# Sixteen side chains deep: how a small designed protein meets a bacterial phosphatase domain

Our target is a phosphotyrosine protein phosphatase I domain-containing protein from Halobacteriovorax, or possibly one domain of it. Proteins of this family typically remove phosphate from tyrosines.

Target sequence: MKKILFVCLGNICRSPVAEASFRKKVEERGLLDKVLIDSAGISAAHSGEFVDHRMVEHAKARGLDLSELRSRKFSEEDMLHFDYIVAMDKSNMKSIRSLDTNDDLENKLSIITQYCSRHSEVEVPDPYIGEGEGFDKVLNILEDATEGFLNSIESELKE

Starting binder, a 93-residue minibinder: MSKEERLIKLYIEEAEKILRKYGFKVSNVEVVEKEVEEVDEDLVFLFLKLLVELNGELKLVTADAAAYKEEDGEWEIDVEDLMISDPEDLNSQ

Modelled complex:
Amino acid sequence: MKKILFVCLGNICRSPVAEASFRKKVEERGLLDKVLIDSAGISAAHSGEFVDHRMVEHAKARGLDLSELRSRKFSEEDMLHFDYIVAMDKSNMKSIRSLDTNDDLENKLSIITQYCSRHSEVEVPDPYIGEGEGFDKVLNILEDATEGFLNSIESELKE
Amino acid sequence: MSKEERLIKLYIEEAEKILRKYGFKVSNVEVVEKEVEEVDEDLVFLFLKLLVELNGELKLVTADAAAYKEEDGEWEIDVEDLMISDPEDLNSQ
């Protein structure tokens, strides 16, 4: 069983989308019994809150149901328990490394955009500013990235 | 000026920059709520609720932030998930 954790700062927008998108792809390949999938927020500010309603609405239009997901705090225990810890942007990477005072992350940490095949963005952008295109852009990037991530680990899941 | 006061000022400056980048006229910024999580001397997480006049209308602005003290001793801040809402919609999310 591989344990995958998607992480952003608040866990109310980007990392829940990554979690749901990845879970859907894993299920489509019949591998759901091979993984534990979760997401968490580096900051405690939103712990217990639902995903932002605007992202919920945009994701629902794509067949992703985020309505029951709740933010939770990323913890030192997560660094030990998860096999893959996947950050949404460079700031997330920096924060997670700073929190790893016991050197527990090893090679578990990566940035999700490194798995993209159709997008050149080096980090997942913030969706909230602009004319509303930001939510769809985040969804497009994360759909690509979670497909690529699943492709990169699929052989481990079938072992 | 305390570390917290300095970081709040940096947060507001960055939030104003983001808002102006997207075409808003920004004035009358007031901090009405703050959550400050100091992880260590060099890492602080902030979440502020700001009452801001945007294009002549009073709006609520919120964002998450991570502030880092760099090797040169200077603070940098990353402001994420900046949201604009009506003040009366504060508790409806």
């Amino acid at each position: 069983m591989k344990k995958i954790l998607f992480v952003c700062l608040g866990n109310i927008c980007r990392s829940p989308v990554a979690e749901a998108s990845f879970r859907k792809k894993v299920e489509e390949r019949g591998l759901l019994d091979k993984v534990l999938i979760d997401s968490a927020g580096i900051s405690a500010a939103h712990s217990g809150e639902f995903v932002d309603h605007r992202m919920v609405e945009h994701a629902k239009a794509r067949g992703l149901d985020l309505s029951e997901l709740r933010s939770r705090k990323f913890s030192e225990e997560d660094m030990l328990h998860f096999d893959y810890i996947v950050a949404m942007d460079k700031s997330n990477m920096k924060s997670i490394r700073s929190l790893d005072t016991n050197d527990d992350l090893e090679n578990k940490l990566s940035i999700i955009t490194q798995y993209c095949s159709r997008h050149s963005e080096v980090e997942v952008p913030d969706p909230y500013i602009g004319e509303g295109e930001g939510f769809d852009k985040v969804l497009n990037i994360l759909e690509d990235a979670t497909e690529g991530f699943l492709n990169s680990i699929e052989s481990e899941l079938k072992e | 000026m305390s570390k917290e006061e300095r970081l709040i000022k940096l947060y507001i400056e960055e939030a104003e920059k983001i808002l102006r980048k997207y075409g808003f006229k920004v004035s009358n910024v007031e901090v009405v709520e703050k959550e400050v999580e100091e992880v260590d001397e060099d890492l602080v997480f902030l979440f502020l609720k700001l009452l801001v006049e945007l294009n002549g209308e009073l709006k609520l602005v919120t964002a998450d932030a991570a502030a880092y003290k760099e090797e040169d001793g200077e603070w940098e801040i990353d402001v994420e998930d900046l949201m604009i809402s009506d003040p009366e919609d504060l508790n409806s999310q």

Let's see how this binder sits. Greasy contacts hold the middle: binder Phe45 packs against target Leu9, Ile42, Ser43 and Ser95, and binder Phe47 covers target Ala45 and His46. Charge pairs surround them. Binder Glu37 faces target Lys73, Glu70 faces Lys94, and Glu80 and Asp81 both face Arg14. At another edge, binder Tyr22 rests on target Ile129, while Met83 touches Asp52 and Tyr128.

Structures and outcomes alike come from a prediction model, so real binding may differ. Each mutant starts from the best design so far, which we call the baseline, and replaces it only if predicted to do better.

## 1. p.Glu37Leu and p.Leu43Thr

The mutant carrying p.Glu37Leu and p.Leu43Thr is predicted to bind far more weakly, so the starting design remains the baseline. Both residues sit on the binder's first two strands. In the baseline, Glu37 pairs with target Lys73 and hydrogen-bonds to the backbone of Ala44; Leu43 only grazes Ser95, Ser98 and Leu99. The model can't place the mutant with confidence, so there are no new contacts to read. Leucine can't replace glutamate's charge, which probably matters beside a lysine, but the threonine may share the blame.

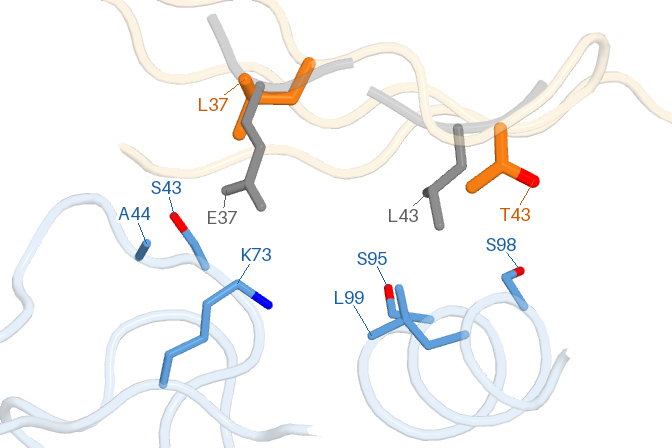
Target residues Ser43, Ala44, Lys73, Ser95, Ser98 and Leu99 (blue) around p.Glu37Leu and p.Leu43Thr, with old side chains in gray and new ones in orange. Here and below, any dashes link polar atoms that lie close in one sampled model; the text counts only contacts that most of the models share.

## 2. p.Tyr22Phe and p.Ala65Glu

Next come p.Tyr22Phe, on helix 1, and p.Ala65Glu, on strand 3. Together they are predicted to bind far more weakly, and the baseline stands. Yet Phe22 still packs on target Ile129, just as the tyrosine does, and residue 65 still only brushes Leu9. Binder Glu76 even gains a charge pair with target Lys94, although Asp78 now lies near Asp89, another negative charge. The contacts don't account for so large a drop.

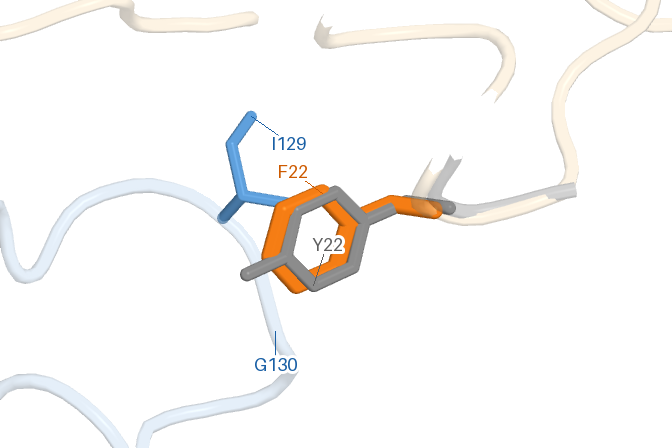
Close-up of p.Tyr22Phe beside target residues Ile129 and Gly130.

## 3. p.Tyr22His and p.Ile84Val

Here is position 22 again, now as p.Tyr22His, joined by p.Ile84Val on strand 5. This mutant is predicted to bind more tightly than the starting design, and it becomes the new baseline. The tyrosine packs on target Ile129 alone; His22 reaches both Tyr128 and Ile129. Ile84 merely grazes Arg54, whereas Val84 packs on Ile129 and its backbone hydrogen-bonds to Arg54. The added contact at this edge probably helps, but we can't divide the credit between the two mutations.

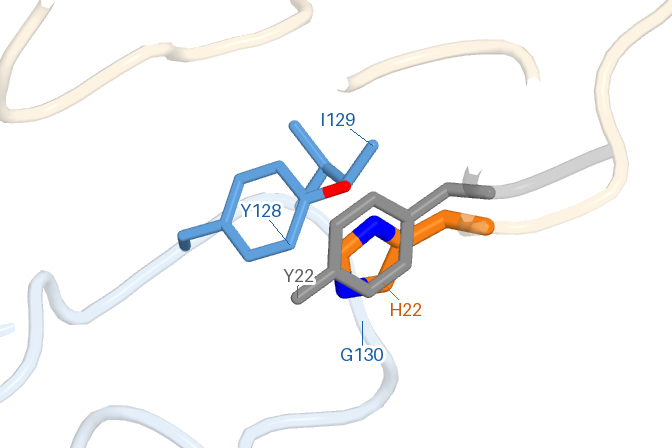
Close-up of p.Tyr22His with target residues Tyr128, Ile129 and Gly130.

## 4. p.Glu37Leu and p.Asp78Glu

Now p.Glu37Leu returns, this time with p.Asp78Glu on strand 4. Far weaker binding is predicted, and the baseline keeps both its acids. There, Glu37 holds target Lys73 and the backbone of Ala44, while Asp78 hydrogen-bonds to Ser91 and packs on it. Once more the model gives no trustworthy placement for the mutant. Two poor results with Leu37 raise suspicion that an uncharged side chain is a bad match for Lys73, though each mutant has a second mutation.

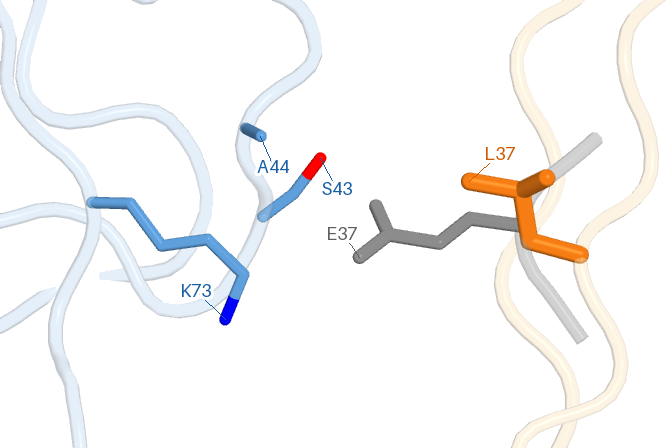
Close-up of p.Glu37Leu near target residues Ser43, Ala44 and Lys73.

## 5. p.Ala65Leu and p.Ala66Thr

Two neighboring alanines on strand 3 change together: p.Ala65Leu and p.Ala66Thr. The prediction is weaker binding, so both alanines stay in the baseline. Leu65 still just brushes target Leu9, and Thr66 keeps the same light touch on Leu9, Ser91 and Ser95 that Ala66 has. Elsewhere, binder Asp78 comes near Asp89, where like charges may repel. That is the only listed change, and it seems thin as an explanation.

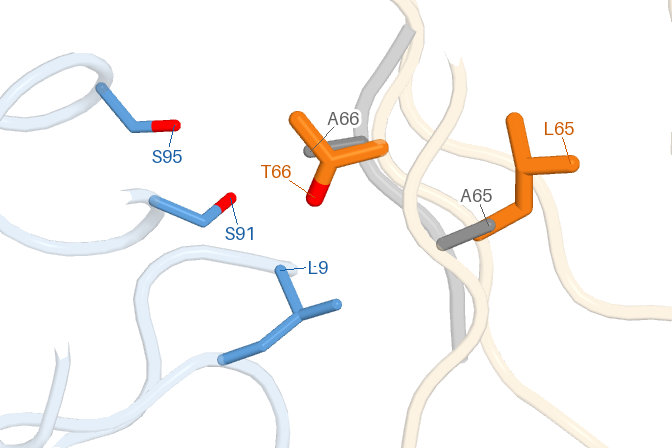
Close-up of p.Ala65Leu and p.Ala66Thr with target residues Leu9, Ser91 and Ser95.

## 6. p.Asp64Met and p.Asp78Thr

What if two acids go at once? With p.Asp64Met and p.Asp78Thr, the mutant is predicted to bind more weakly and the baseline is unchanged. Asp64, on strand 3, packs on target Leu9 and hydrogen-bonds to His46. Met64 gives up that bond but packs more widely, on Leu9, Gly10 and His46. Thr78 still packs on Ser91 without the aspartate's hydrogen bond. Farther off, binder Glu37 loses its links to Lys73 and Ala44, and Asp81 loses its charge pair with Arg14, gaining only packing on Ile12. The extra greasy contact probably doesn't repay the lost polar ones.

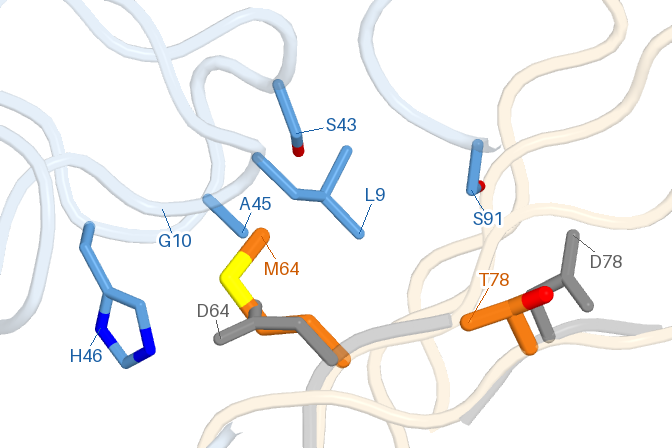
Close-up of p.Asp64Met and p.Asp78Thr among target residues Leu9, Gly10, Ser43, Ala45, His46 and Ser91.

## 7. p.Phe45Tyr and p.Asp78Asn

We move to the central ring on strand 2 with p.Phe45Tyr, plus p.Asp78Asn. This pair is predicted to bind far more weakly, and the baseline holds. Phe45 packs on target Leu9, Ile42, Ser43 and Ser95; Tyr45 keeps the first three and loses Ser95. Asn78 retains both the hydrogen bond to Ser91 and the packing there. One inference is that tyrosine's polar hydroxyl sits poorly in this largely greasy spot, but the asparagine hasn't been tested separately.

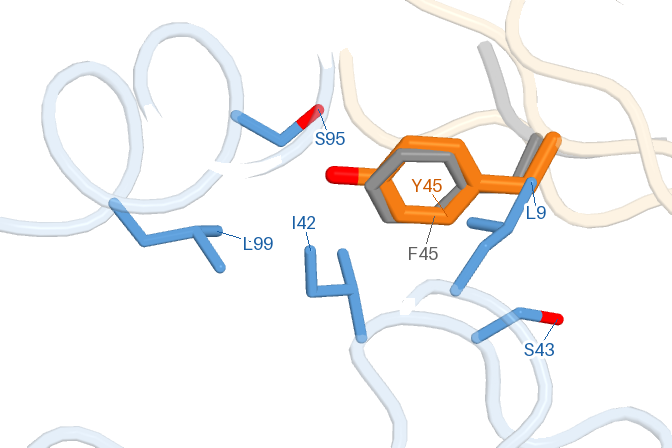
Close-up of p.Phe45Tyr with target residues Leu9, Ile42, Ser43, Ser95 and Leu99.

## 8. p.Tyr68Phe and p.Met83Phe

Two phenylalanines arrive together, p.Tyr68Phe on strand 3 and p.Met83Phe on strand 5. Tighter binding is predicted, and this mutant becomes the baseline. Tyr68 has hydrogen bonds to target Ser91, including its backbone, and to Ser95. Phe68 gives them all up, keeping its packing on Lys94 and adding Ser95. Met83 packs on Asp52 and Arg54; Phe83 keeps Arg54 and reaches Pro127 and Phe135. A greasy ring probably suits those last two neighbors, perhaps enough to outweigh the lost hydrogen bonds. The mutations weren't separated.

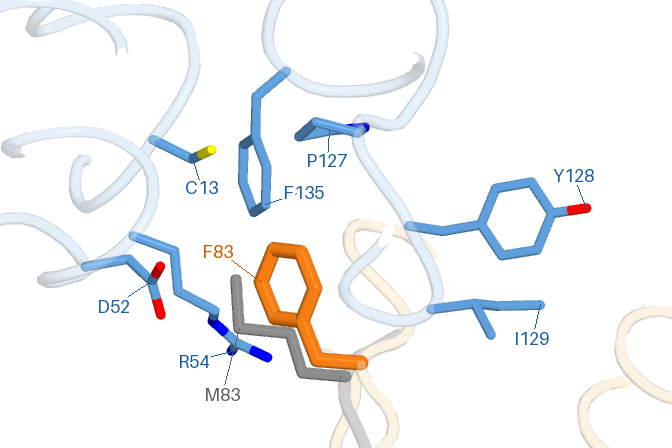
Close-up of p.Met83Phe surrounded by target residues Cys13, Asp52, Arg54, Pro127, Tyr128, Ile129 and Phe135.

## 9. p.Phe47Trp and p.Asp78Phe

Consider p.Phe47Trp, on strand 2, with p.Asp78Phe. This mutant is predicted to bind about as tightly as the baseline, which therefore stays put. Trp47 packs on target Ala45 and His46, exactly as Phe47 does. Phe78 loses the hydrogen bond to Ser91 but still packs on it, and no longer places a negative charge near Asp89. Those two effects may roughly cancel, while one large aromatic ring stands in for another at position 47.

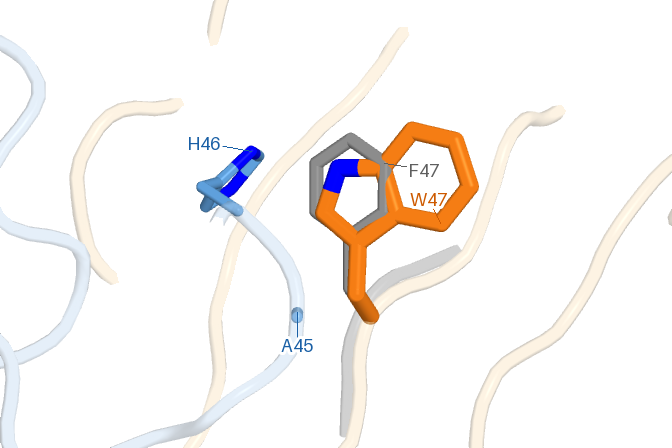
Close-up of p.Phe47Trp against target residues Ala45 and His46.

## 10. p.Phe24His and p.Asp78Ser

Position 78 changes again, to serine, alongside p.Phe24His in a loop: p.Asp78Ser and p.Phe24His. The mutant is predicted to bind more tightly, and it takes over as the baseline. Phe24 packs on target Ile129; His24 packs on Tyr128 instead and hydrogen-bonds to it. Ser78 keeps the bond to Ser91 without a negative charge near Asp89, a plausible benefit. Nearby, binder Glu80 gains a hydrogen bond to Asn92 and Phe83 packs on Asp52, while His22 lets go of Ile129. Again, the two mutations share the credit.

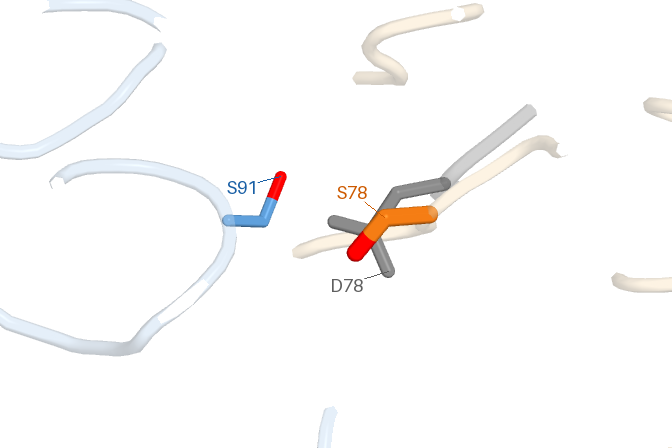
Close-up of p.Asp78Ser with target residue Ser91.

## 11. p.Glu35Gln and p.Phe83Tyr

Take p.Glu35Gln, on strand 1, and p.Phe83Tyr. Together they are predicted to bind more weakly, leaving the baseline in place. Gln35 packs on target Ala45 just as Glu35 does. The larger shift is at position 83: the phenylalanine touches Cys13, Asp52, Ile129 and Phe135, but the tyrosine keeps only Ile129 and adds Arg54. Binder Ile18 also loses Tyr128. Tyrosine's added polarity may suit this greasy corner less well.

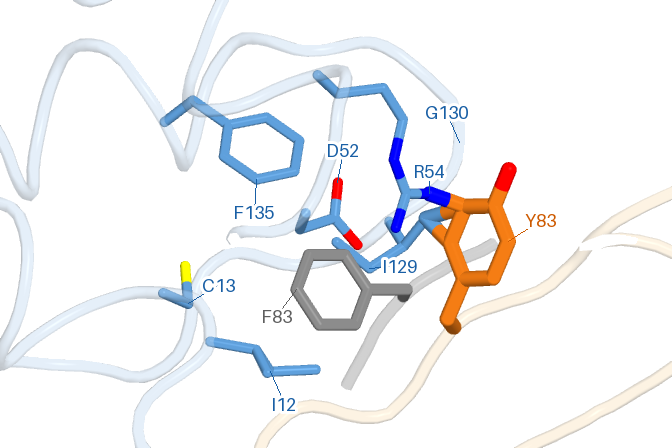
Close-up of p.Phe83Tyr among target residues Ile12, Cys13, Asp52, Arg54, Ile129, Gly130 and Phe135.

## 12. p.Glu37Asp and p.Phe68Arg

With p.Glu37Asp and p.Phe68Arg, one acid gets shorter and one ring becomes a positive charge. Weaker binding is predicted, and the baseline remains. Glu37 hydrogen-bonds to target Ser43 and the backbone of Ala44; Asp37 has no steady contact, perhaps because it is too short. Arg68 gains hydrogen bonds to Ser91 and Ser95, yet sits near Lys94, which is also positive. Meanwhile, binder Glu70 loses its charge pair with Lys94, though Glu76 gains one.

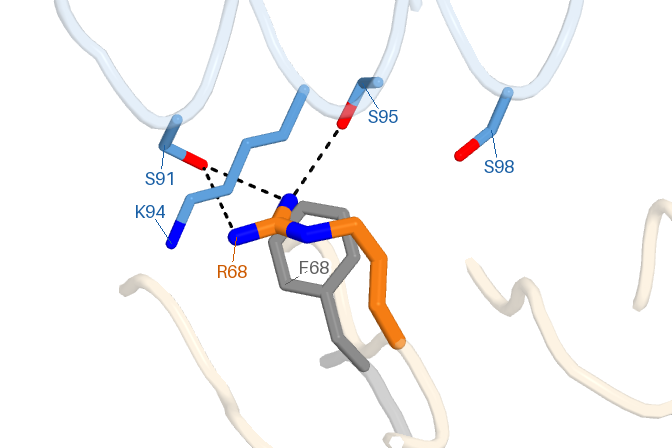
Close-up of p.Phe68Arg with target residues Ser91, Lys94, Ser95 and Ser98.

## 13. p.Phe68Asn and p.Glu70Lys

The same strand takes p.Phe68Asn and p.Glu70Lys. This mutant is predicted to bind far more weakly, so the baseline keeps its ring and its acid. Asn68 still packs on target Lys94 but loses Ser95. Glu70 pairs with Lys94, while Lys70 finds no steady partner, as expected when one positive charge faces another. Some packing appears elsewhere, including binder Leu43 on Leu99, but it evidently doesn't compensate in the prediction.

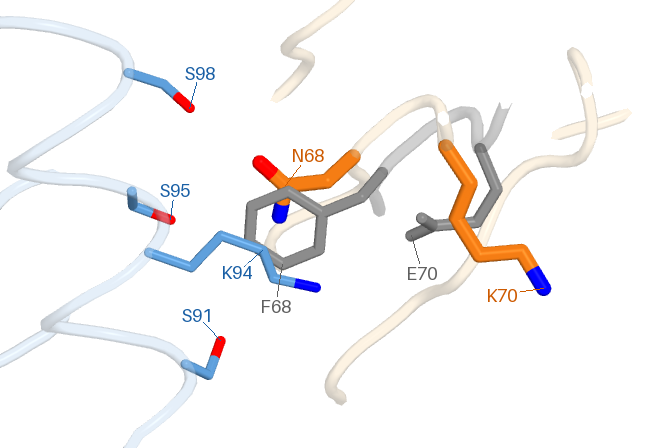
Close-up of p.Phe68Asn and p.Glu70Lys near target residues Ser91, Lys94, Ser95 and Ser98.

## 14. p.Ala66Ile and p.Ser85Leu

Two small residues grow: p.Ala66Ile on strand 3 and p.Ser85Leu on strand 5. The model expects much weaker binding, and the baseline is kept. Ile66 does pack on target Leu9 and Ser91, where Ala66 only grazes them. But binder Phe45 loses Leu9 and Ser95, and Glu80 loses Asn92. Leu85 still brushes Arg54 and no longer touches Glu131. The bulkier isoleucine may crowd Phe45 off Leu9, though Leu85 could contribute to the drop.

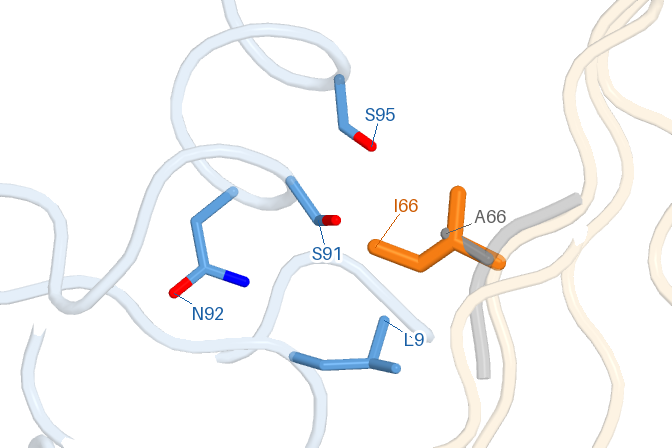
Close-up of p.Ala66Ile with target residues Leu9, Ser91, Asn92 and Ser95.

## 15. p.Phe45Met and p.Leu82Phe

Back at the center, p.Phe45Met is combined with p.Leu82Phe in a loop. Binding is predicted to be far weaker, and the baseline doesn't move. Met45 packs on target Leu9 and Ile42 but loses Ser43 and Ser95. Leu82 makes backbone-to-backbone hydrogen bonds with Pro127, Ile129 and Gly130; Phe82 loses these, and its backbone bonds to Arg54 instead. Binder Asp81 also loses its charge pair with Arg14. Losing so many polar links probably hurts, but the two mutations can't be told apart.

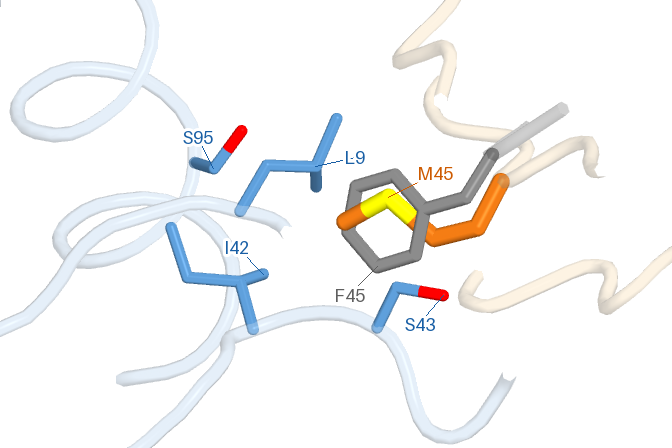
Close-up of p.Phe45Met beside target residues Leu9, Ile42, Ser43 and Ser95.

## 16. p.Phe47Met and p.Phe68Ile

Two rings give way to aliphatic side chains in p.Phe47Met and p.Phe68Ile. The mutant is predicted to bind far more weakly, and the baseline stands. Met47 keeps target Ala45 but loses His46. Ile68 keeps Lys94 but loses Ser95. Binder Leu43 picks up Leu99, while Ile18 loses Tyr128. Both positions probably benefit from a broad aromatic face, although this mutant can't say which matters more.

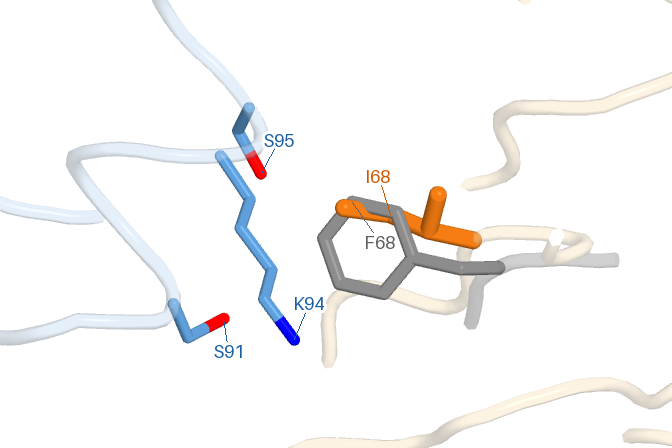
Close-up of p.Phe68Ile with target residues Ser91, Lys94 and Ser95.

## The design we end with

The best design is the mutant from section 10, which carries p.Tyr22His, p.Phe24His, p.Tyr68Phe, p.Asp78Ser, p.Met83Phe and p.Ile84Val. It is predicted to bind far more tightly than the starting design, with a confidently modelled interface.

Final binder sequence: MSKEERLIKLYIEEAEKILRKHGHKVSNVEVVEKEVEEVDEDLVFLFLKLLVELNGELKLVTADAAAFKEEDGEWEISVEDLFVSDPEDLNSQ

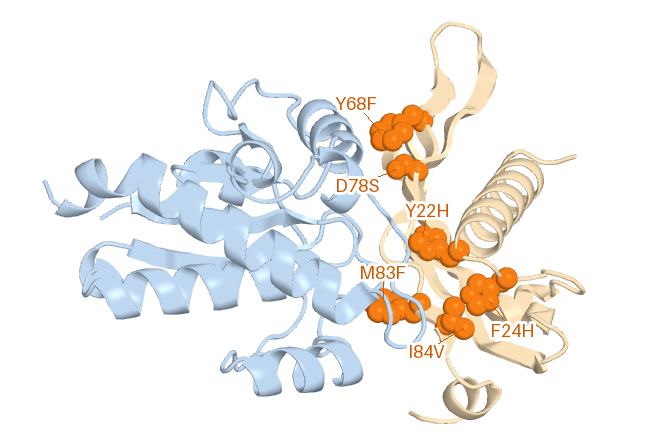
The whole final complex, with the target in pale blue, the binder in pale orange, and the side chains that differ from the start as orange spheres.

## What this target wants from a binder

The predictions favor aromatic rings at the center. Position 45 does best as phenylalanine against target Leu9, Ile42, Ser43 and Ser95; mutants with tyrosine or methionine there fall far behind. Position 47 accepts phenylalanine or tryptophan over Ala45 and His46, while methionine appears in a poor mutant. At 68, phenylalanine is favored over arginine, asparagine and isoleucine, and at 83 over tyrosine, always with a partner mutation in play.

Around that core, they favor acids facing the target's positive charges: Glu70 toward Lys94 and Asp81 toward Arg14. Glutamate at 37 also looks valuable, since leucine and the shorter aspartate both appear only in weaker mutants. Position 78 seems to want a small side chain that bonds to Ser91 without adding charge near Asp89, though asparagine, tested only alongside p.Phe45Tyr, leaves that unsettled. Histidines at 22 and 24 suit the Tyr128 edge, and Leu82's backbone bonds there look worth keeping.

What to avoid, then: positive charge beside Lys94, added bulk at Ala66, and trading Asp64's bond to His46 for grease. Because every mutant carries two mutations, these are leanings, best tested one change at a time.